# A minibinder against a DUF6950 domain-containing protein

The starting design was a 70-residue minibinder that laid its first and third helices against the target, a DUF6950 domain-containing protein.

Target sequence: MRHRDWTTRLNDVIKAAQGRPFSWGEFDCCLFAADCSNAVCGVDPAEQYRGSYKTEAGAKRALKRRHGSLEAAWDACFARVAVPFIQRGDVVMYEAPAGRSMAVFWAGDYWATTDDGVARVVCEPLSAWRVE

Starting design: QRRRRESLDELERRDREFERELRRILRLAMRAGPGSKAYYREEFLRLRRQFASSPALRQQVDDVIKYLFN

Predicted starting complex, target first:
């Protein structure tokens, strides 16, 4: 179930994230999306991952070991939604230049970590999850 | 014109309005059957034009049109 004030909580997370530097295991594309999910409904798909890796390779090994894939980690927490039915607060997977990444749909845009911090991205969602 | 730049709160209000309208049109289109395809396709295109400044919202309309009308 989403929190009663999930819109305020998600908005605050995105505002705060715009000033955060990227750091594997502390604040990266998957951790940002999980922060948004936690704000919306109190479920953190990344709970067991936080602080457990310090590099991209470490992140990939942790995903492989624990859930097998990024999709599987999100499947463990939420139901899939078909792309036409993505809603505010839902999370998507897309192909970023550096590989598969996560974004949140909010305020008429997709938001994700980028080289310049958290920003609006233009993306073609490959998979989507109903965050609730 | 907006004061300085739209706040995230104002952008969210606009997105909430879009989402409500998209769902309303979609619900009606799914009930109406194939004889009304052209009418509802034009309704989605009208919505798309209303929110044309947002690439993500335009894409959402395009995805819905593709889903319904191939």
């Amino acid at each position: 179930m989403r929190h009663r004030d999930w819109t305020t909580r998600l908005n605050d997370v995105i505002k705060a994230a715009q000033g955060r530097p990227f750091s594997w295991g502390e604040f990266d594309c998957c951790l940002f999306a999980a922060d948004c999910s936690n704000a919306v409904c109190g479920v953190d798909p990344a709970e067991q991952y936080r602080g457990s890796y310090k590099t991209e390779a470490g992140a990939k090994r942790a995903l492989k070991r624990r859930h097998g894939s990024l999709e599987a980690a999100w499947d463990a927490c939420f139901a899939r939604v078909a792309v036409p039915f993505i809603q505010r607060g839902d999370v998507v997977m897309y192909e970023a230049p550096a590989g598969r990444s996560m974004a949140v749909f909010w305020a008429g845009d997709y938001w994700a970590t980028t080289d310049d911090g958290v920003a609006r991205v233009v993306c073609e969602p490959l998979s989507a999850w109903r965050v609730e | 014109q907006r004061r300085r730049r739209e706040s995230l709160d104002e952008l969210e209000r606009r997105d909430r309005e879009f989402e409500r309208e998209l769902r309303r049109i979609l619900r009606l289109a799914m009930r109406a059957g194939p004889g009304s395809k052209a009418y509802y396709r034009e309704e989605f295109l009208r919505l798309r034009r209303q929110f044309a400044s947002s690439p993500a919202l335009r894409q959402q309309v395009d995805d819905v049109i593709k889903y319904l009308f191939n």

On helix 1, Leu8 rested against target Trp106 and Trp111, while Glu12, Asp15, Arg16 and Glu19 surrounded target Arg88. Helix 3 covered the target loop around Pro84 and reached strand residues Phe105 and Tyr110. All structures here were predicted, and all binding changes were computed from them rather than measured.

## Aspartate 63 to asparagine

Computed binding went up when aspartate 63 was changed to asparagine. This helix 3 side chain moved from target Pro84 to Val83, and binder Gln59 gained a hydrogen bond to the target's Cys123 backbone. Removing a negative charge near target Glu124 may have helped. The mutant became the reference, the design to beat.

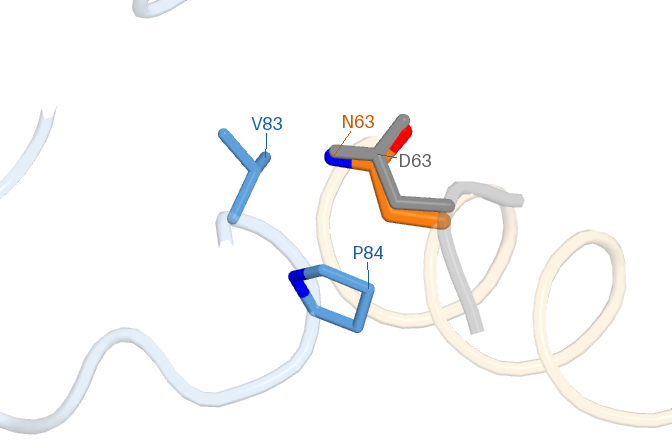
The Asn63 replacement, with the old side chain gray, the new one orange, and target Val83 and Pro84 blue. Only one of the repeated predictions is pictured each time, with dashes for its possible hydrogen bonds; a bond that most other predictions lack is treated as absent in the text.

## Glutamate 19 to tyrosine, arginine 23 to methionine

Changing glutamate 19 to tyrosine and arginine 23 to methionine scored far below the reference. Tyr19 still touched target Arg88 but lacked the salt bridge and backbone hydrogen bond, and Met23 let go of target Gln87. The whole binder shifted, breaking Glu12's salt bridge too.

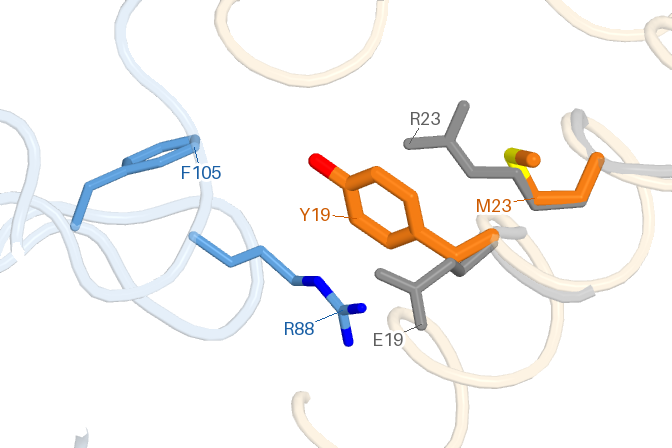
The Tyr19 and Met23 replacements near target Arg88 and Phe105, with the old binder overlaid on the new pose.

## Aspartate 15 to alanine, glutamate 19 to glutamine, asparagine 63 to tyrosine

A mutant combining aspartate 15 to alanine, glutamate 19 to glutamine and asparagine 63 to tyrosine scored above the reference. Ala15 gave up hydrogen bonds and touched only target Ala107. Gln19 lost the salt bridge but still bonded to the target's Arg88 backbone.

Tyr63 spread across target Val83, Pro84 and Pro125, nonpolar partners suited to an aromatic ring, while binder Gln60 moved its hydrogen bonding from the backbone of target Ile86 to that of Val83 and Pro84. All three replacements were carried forward.

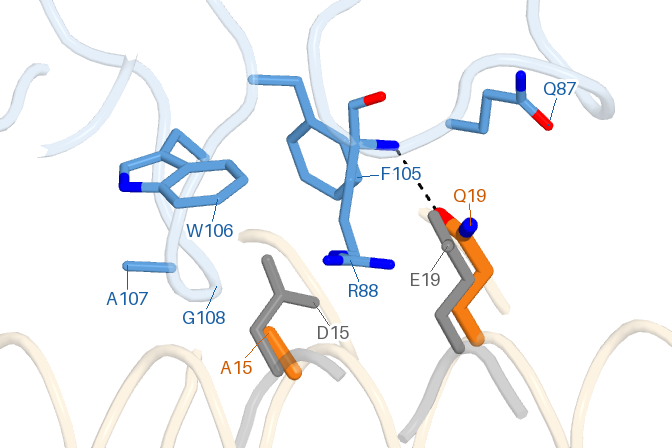
The Ala15 and Gln19 replacements beside target Gln87, Arg88, Ala107 and Gly108.

## Alanine 15 to glutamate, glutamine 19 to aspartate, tyrosine 63 to histidine

With alanine 15 to glutamate, glutamine 19 to aspartate and tyrosine 63 to histidine, computed binding went down sharply. Glu15 reached target Arg88 and Gly108, but the shorter Asp19 lost the backbone bond. His63 hydrogen-bonded to target Glu124 and left Pro84 and Pro125. Either loss could have outweighed the gains.

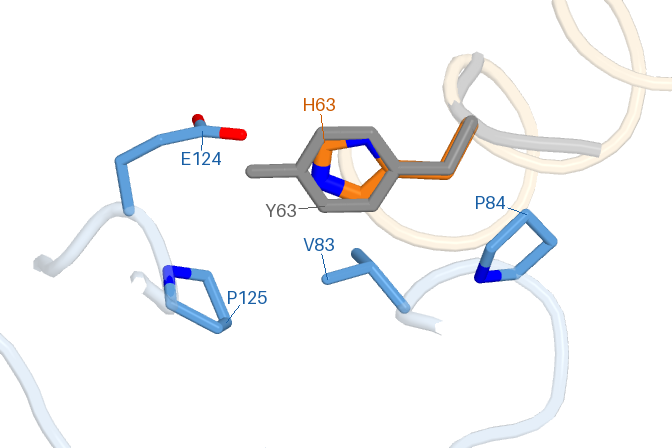
The His63 replacement among target Val83, Pro84, Glu124 and Pro125.

## Tyrosine 63 to aspartate

On its own, returning tyrosine 63 to aspartate scored far below the reference. Only the contact with target Pro84 survived, and binder Gln60 lost its bond to target Val83. This isolated the value of Tyr63, probably because a ring covers nonpolar surface that a small acid cannot.

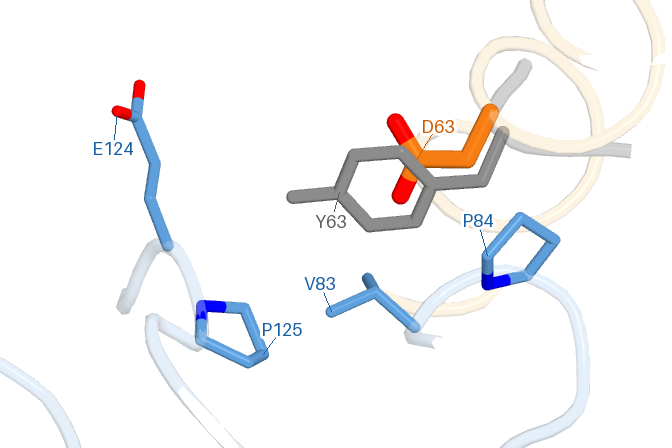
The Asp63 replacement with target Val83, Pro84, Glu124 and Pro125.

## Glutamine 19 to glutamate, leucine 57 to valine

Taking glutamine 19 to glutamate and leucine 57 to valine left computed binding about level, so the reference stood. Glu19 regained the salt bridge to target Arg88 and kept the backbone bond, while the smaller Val57 fell short of target Phe105. The effects were either small or offsetting.

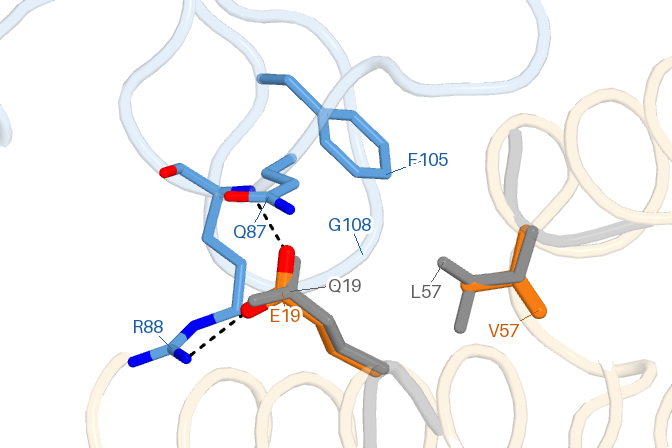
The Glu19 and Val57 replacements with target Gln87, Arg88, Phe105 and Gly108.

## Leucine 11 to phenylalanine, glutamine 60 to arginine

Leucine 11 to phenylalanine with glutamine 60 to arginine sent computed binding far down. Leu11 had only grazed the target, whereas Gln60 had bonded to its backbone. The mutant could not be placed reliably, so there were no new contacts to interpret.

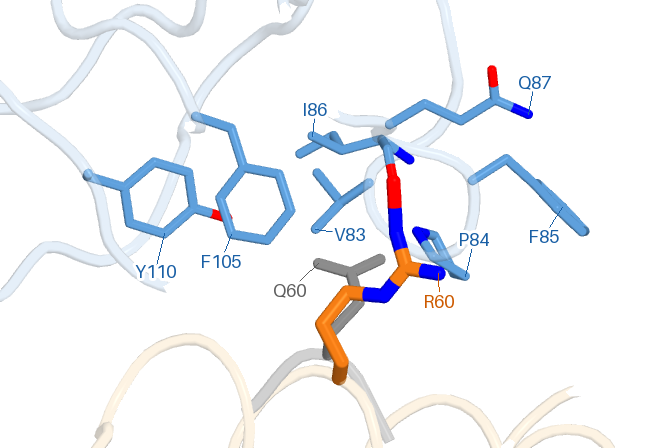
The Arg60 replacement near target Val83, Pro84, Ile86 and Phe105.

## Arginine 4 to methionine, glutamine 59 to tryptophan, tyrosine 63 to phenylalanine

Together, arginine 4 to methionine, glutamine 59 to tryptophan and tyrosine 63 to phenylalanine scored far below the reference. Met4, at a previously free loop position, brushed target Gln18, and Phe63 kept tyrosine's partners. Trp59 traded the backbone bond at target Cys123 for contact with Glu124. That trade is a plausible cause, though the missing tyrosine hydroxyl cannot be excluded.

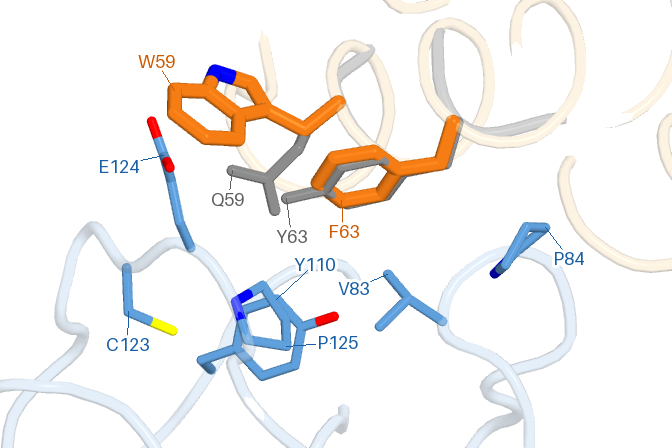
The Phe63 and Trp59 replacements near target Pro84, Cys123, Glu124 and Pro125.

## Leucine 8 to lysine, glutamine 19 to leucine

After changing leucine 8 to lysine and glutamine 19 to leucine, computed binding fell steeply. Lys8 left target Asn11, Ala107 and Trp111 and merely skimmed Gln18, as might be expected of a charge on a largely nonpolar patch. Leu19 lay against target Arg88 and Phe105, but its side chain could not hydrogen-bond.

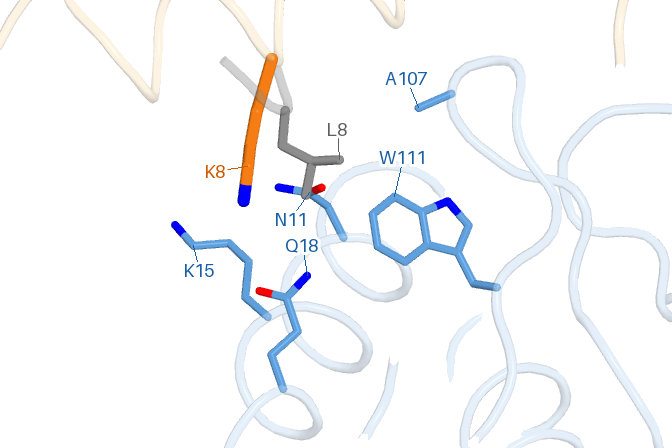
The Lys8 replacement with target Asn11, Gln18, Ala107 and Trp111.

## Leucine 8 to tyrosine, glutamine 19 to glutamate

Leucine 8 to tyrosine plus glutamine 19 to glutamate scored roughly even with the reference and was not kept. Tyr8 stayed on target Trp111 and hydrogen-bonded to Gln18, and binder Glu19 restored its salt bridge. These gains may have balanced the lost bond between binder Asp9 and target Asn11.

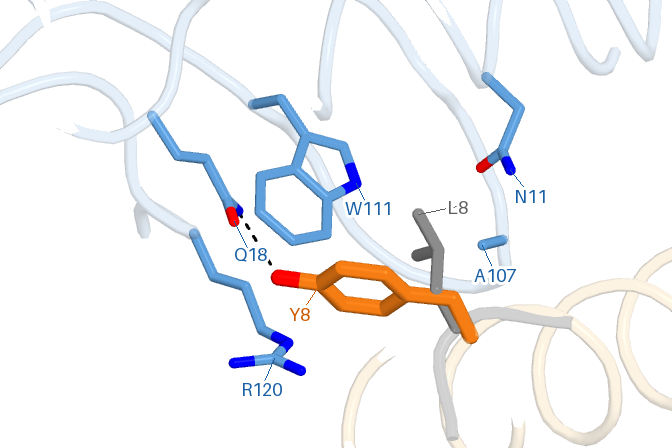
The Tyr8 replacement beside target Asn11, Gln18 and Trp111.

## Leucine 11 to phenylalanine, glutamine 60 to leucine

Pairing leucine 11 to phenylalanine with glutamine 60 to leucine brought computed binding down a long way. Phe11 settled on target Ala107, whose backbone bond to binder Glu12 disappeared. Leu60 touched target Pro84 and Phe105 without glutamine's backbone bonds, so both helices lost polar anchoring.

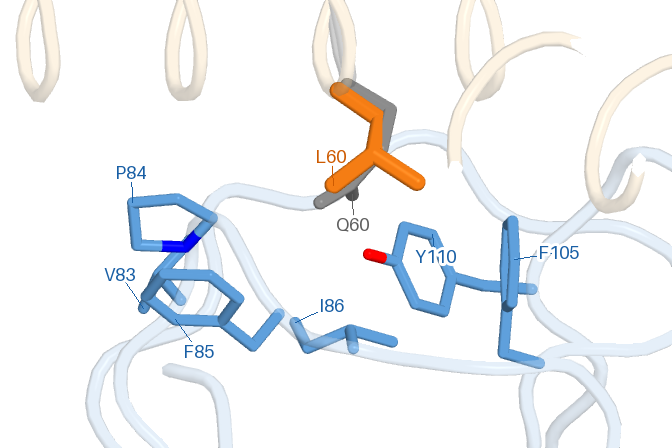
The Leu60 replacement near target Val83, Pro84 and Phe105.

## Glutamine 60 to isoleucine

The single replacement of glutamine 60 to isoleucine scored below the reference. Ile60 leaned on target Phe105 instead of bonding to the Val83 and Pro84 backbone. Exposed backbone needs a polar partner, and a new bond from binder Gln59 to target Tyr110 apparently did not compensate.

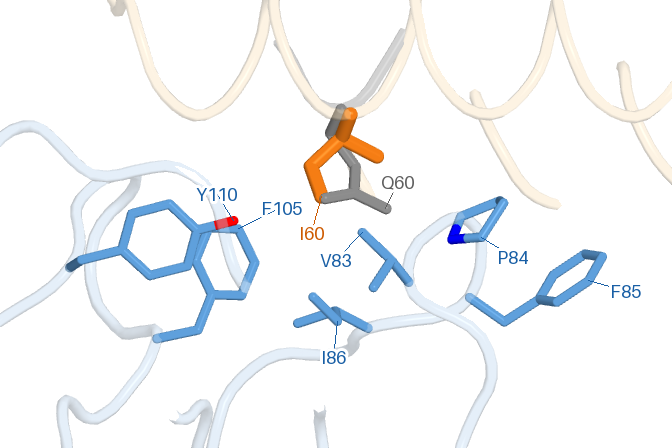
The Ile60 replacement with target Val83, Pro84 and Phe105.

## Arginine 5 to glutamine, glutamate 12 to phenylalanine, alanine 56 to threonine

Combining arginine 5 to glutamine, glutamate 12 to phenylalanine and alanine 56 to threonine drove computed binding far down. Gln5 hardly reached the target, and Thr56 added a hydrogen bond to target Asp109. Phe12 met target Thr7 and Trp106 but forfeited the Arg88 salt bridge and Ala107 backbone bond, the likeliest source of the drop. Binder Asp9 and Gln19 also lost their bonds.

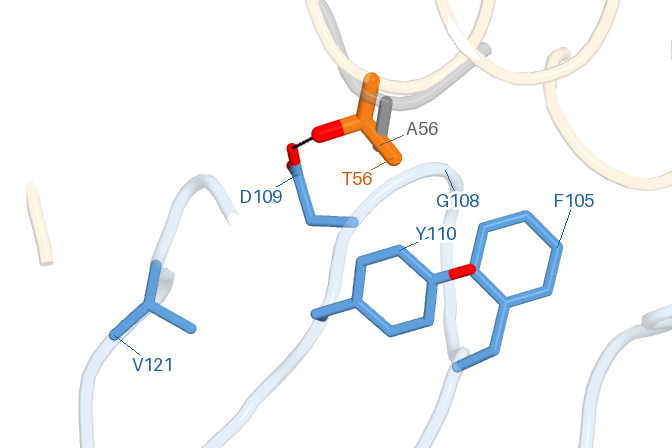
The Thr56 replacement among target Phe105, Gly108, Asp109 and Tyr110.

## Arginine 4 to phenylalanine, aspartate 9 to methionine

With arginine 4 to phenylalanine and aspartate 9 to methionine, computed binding held steady, and neither was retained. Phe4 found target Gln18 and Trp111, while Met9 lost the hydrogen bond to target Asn11, perhaps an even exchange.

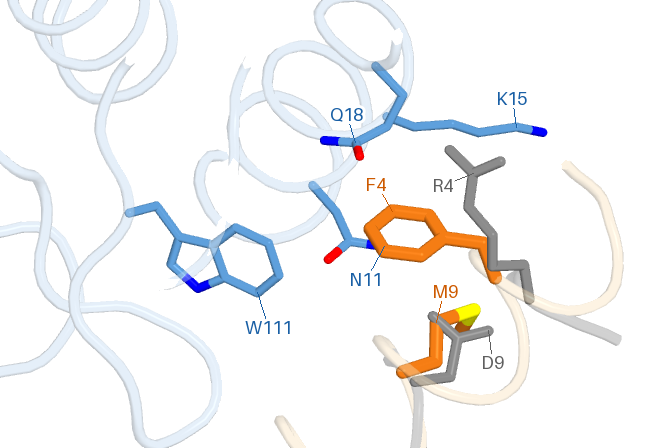
The Phe4 and Met9 replacements with target Asn11, Lys15, Gln18 and Trp111.

## Arginine 16 to glutamate, arginine 23 to leucine

The mutant carrying arginine 16 to glutamate and arginine 23 to leucine scored above the reference and took its place. Arg16 had held a positive charge close to target Arg88; Glu16 kept the contact with the opposite charge, though without a salt bridge. Leu23 gave up a hydrogen bond to target Gln87. Relief of repulsion seems the best explanation, but neither replacement was tested alone.

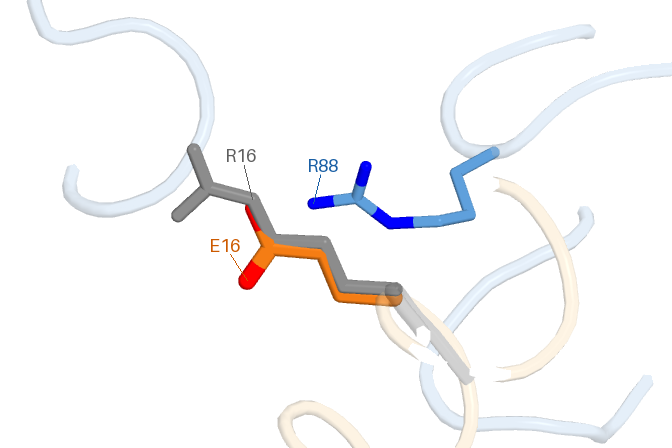
The Glu16 replacement beside target Arg88.

## Leucine 11 to lysine

Switching leucine 11 to lysine scored about the same as the new reference, which stayed. Lys11 kept the contact with target Ala107 and formed a salt bridge with Asp109, but repulsion from nearby target Arg120 may have cancelled the benefit.

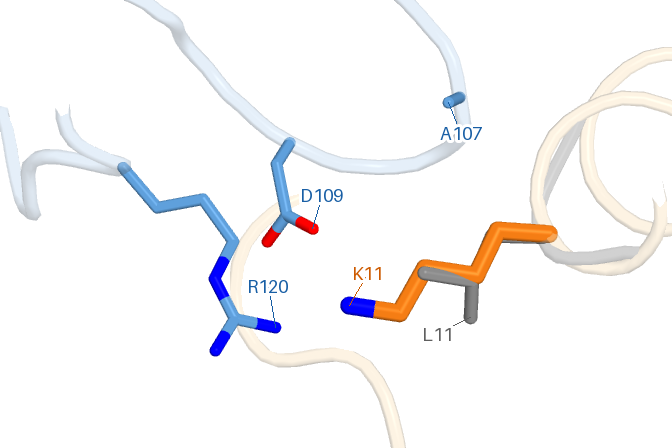
The Lys11 replacement with target Ala107, Asp109 and Arg120.

## Arginine 4 to asparagine, leucine 11 to lysine

Arginine 4 to asparagine alongside leucine 11 to lysine made no real difference to computed binding and was set aside. Neither residue at position 4 engaged the target steadily. Lys11 again sat on target Ala107 near Arg120, this time without the salt bridge.

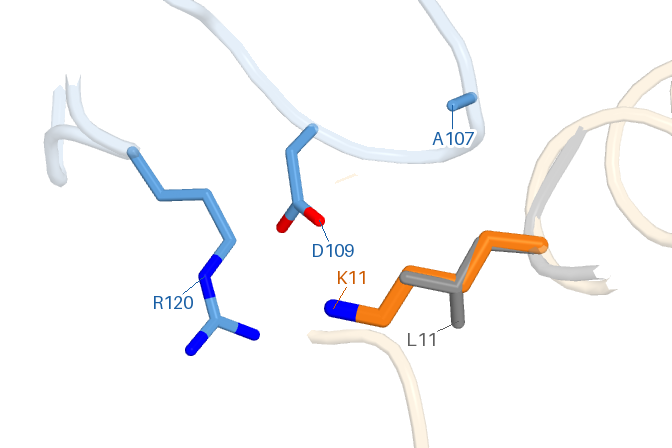
The Lys11 replacement in this double mutant, near target Ala107, Asp109 and Arg120.

## Methionine 30 to arginine

Changing methionine 30 to arginine scored on a par with the reference and was not adopted. Met30 had made no lasting contact and Arg30 only brushed target Phe85, suggesting a position at the rim of the interface.

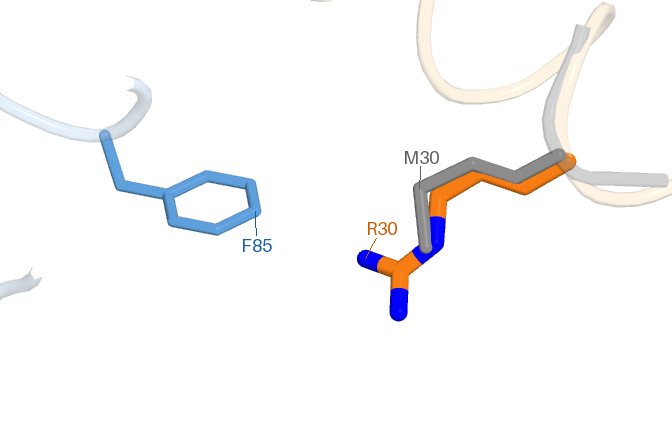
The Arg30 replacement near target Phe85.

## What this target wants from a binder

The best design scored far above the start and had a confidently predicted interface. It carried aspartate 15 to alanine, arginine 16 to glutamate, glutamate 19 to glutamine, arginine 23 to leucine and aspartate 63 to tyrosine.

Final design: QRRRRESLDELERRAEEFQRELLRILRLAMRAGPGSKAYYREEFLRLRRQFASSPALRQQVDYVIKYLFN

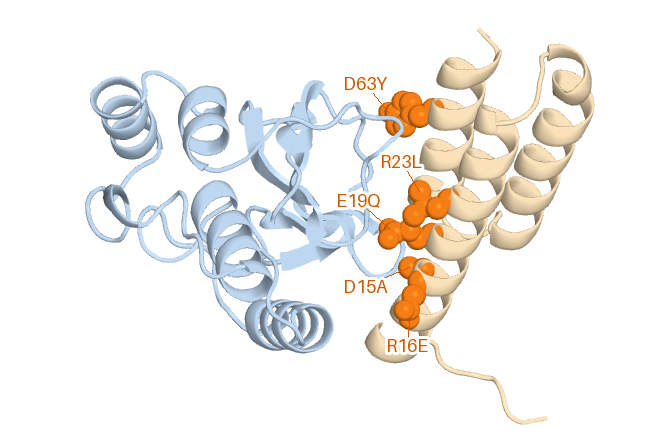
The final complex, with the target pale blue, the binder pale orange and side chains that differ from the start as orange spheres.

On helix 3, the predictions favored tyrosine at 63, covering target Val83, Pro84 and Pro125, and glutamine at 60, bonding to the adjacent target backbone. Single replacements supported both. Glutamine at 59 probably helped through the target's Cys123 backbone.

On helix 1, where the evidence came mostly from combined replacements, they favored surrounding target Arg88 with glutamate at 12, glutamate rather than arginine at 16, and glutamine or glutamate at 19 to reach its backbone. Position 8 suited leucine or tyrosine against target Trp111, and alanine sufficed at 15. Positions 4 and 30 tolerated change, and 11 accepted lysine.

The predictions argued against aspartate at 63, probably against lysine at 8, and repeatedly against exchanging the hydrogen bonds of positions 12, 19, 59 and 60 for hydrophobic bulk.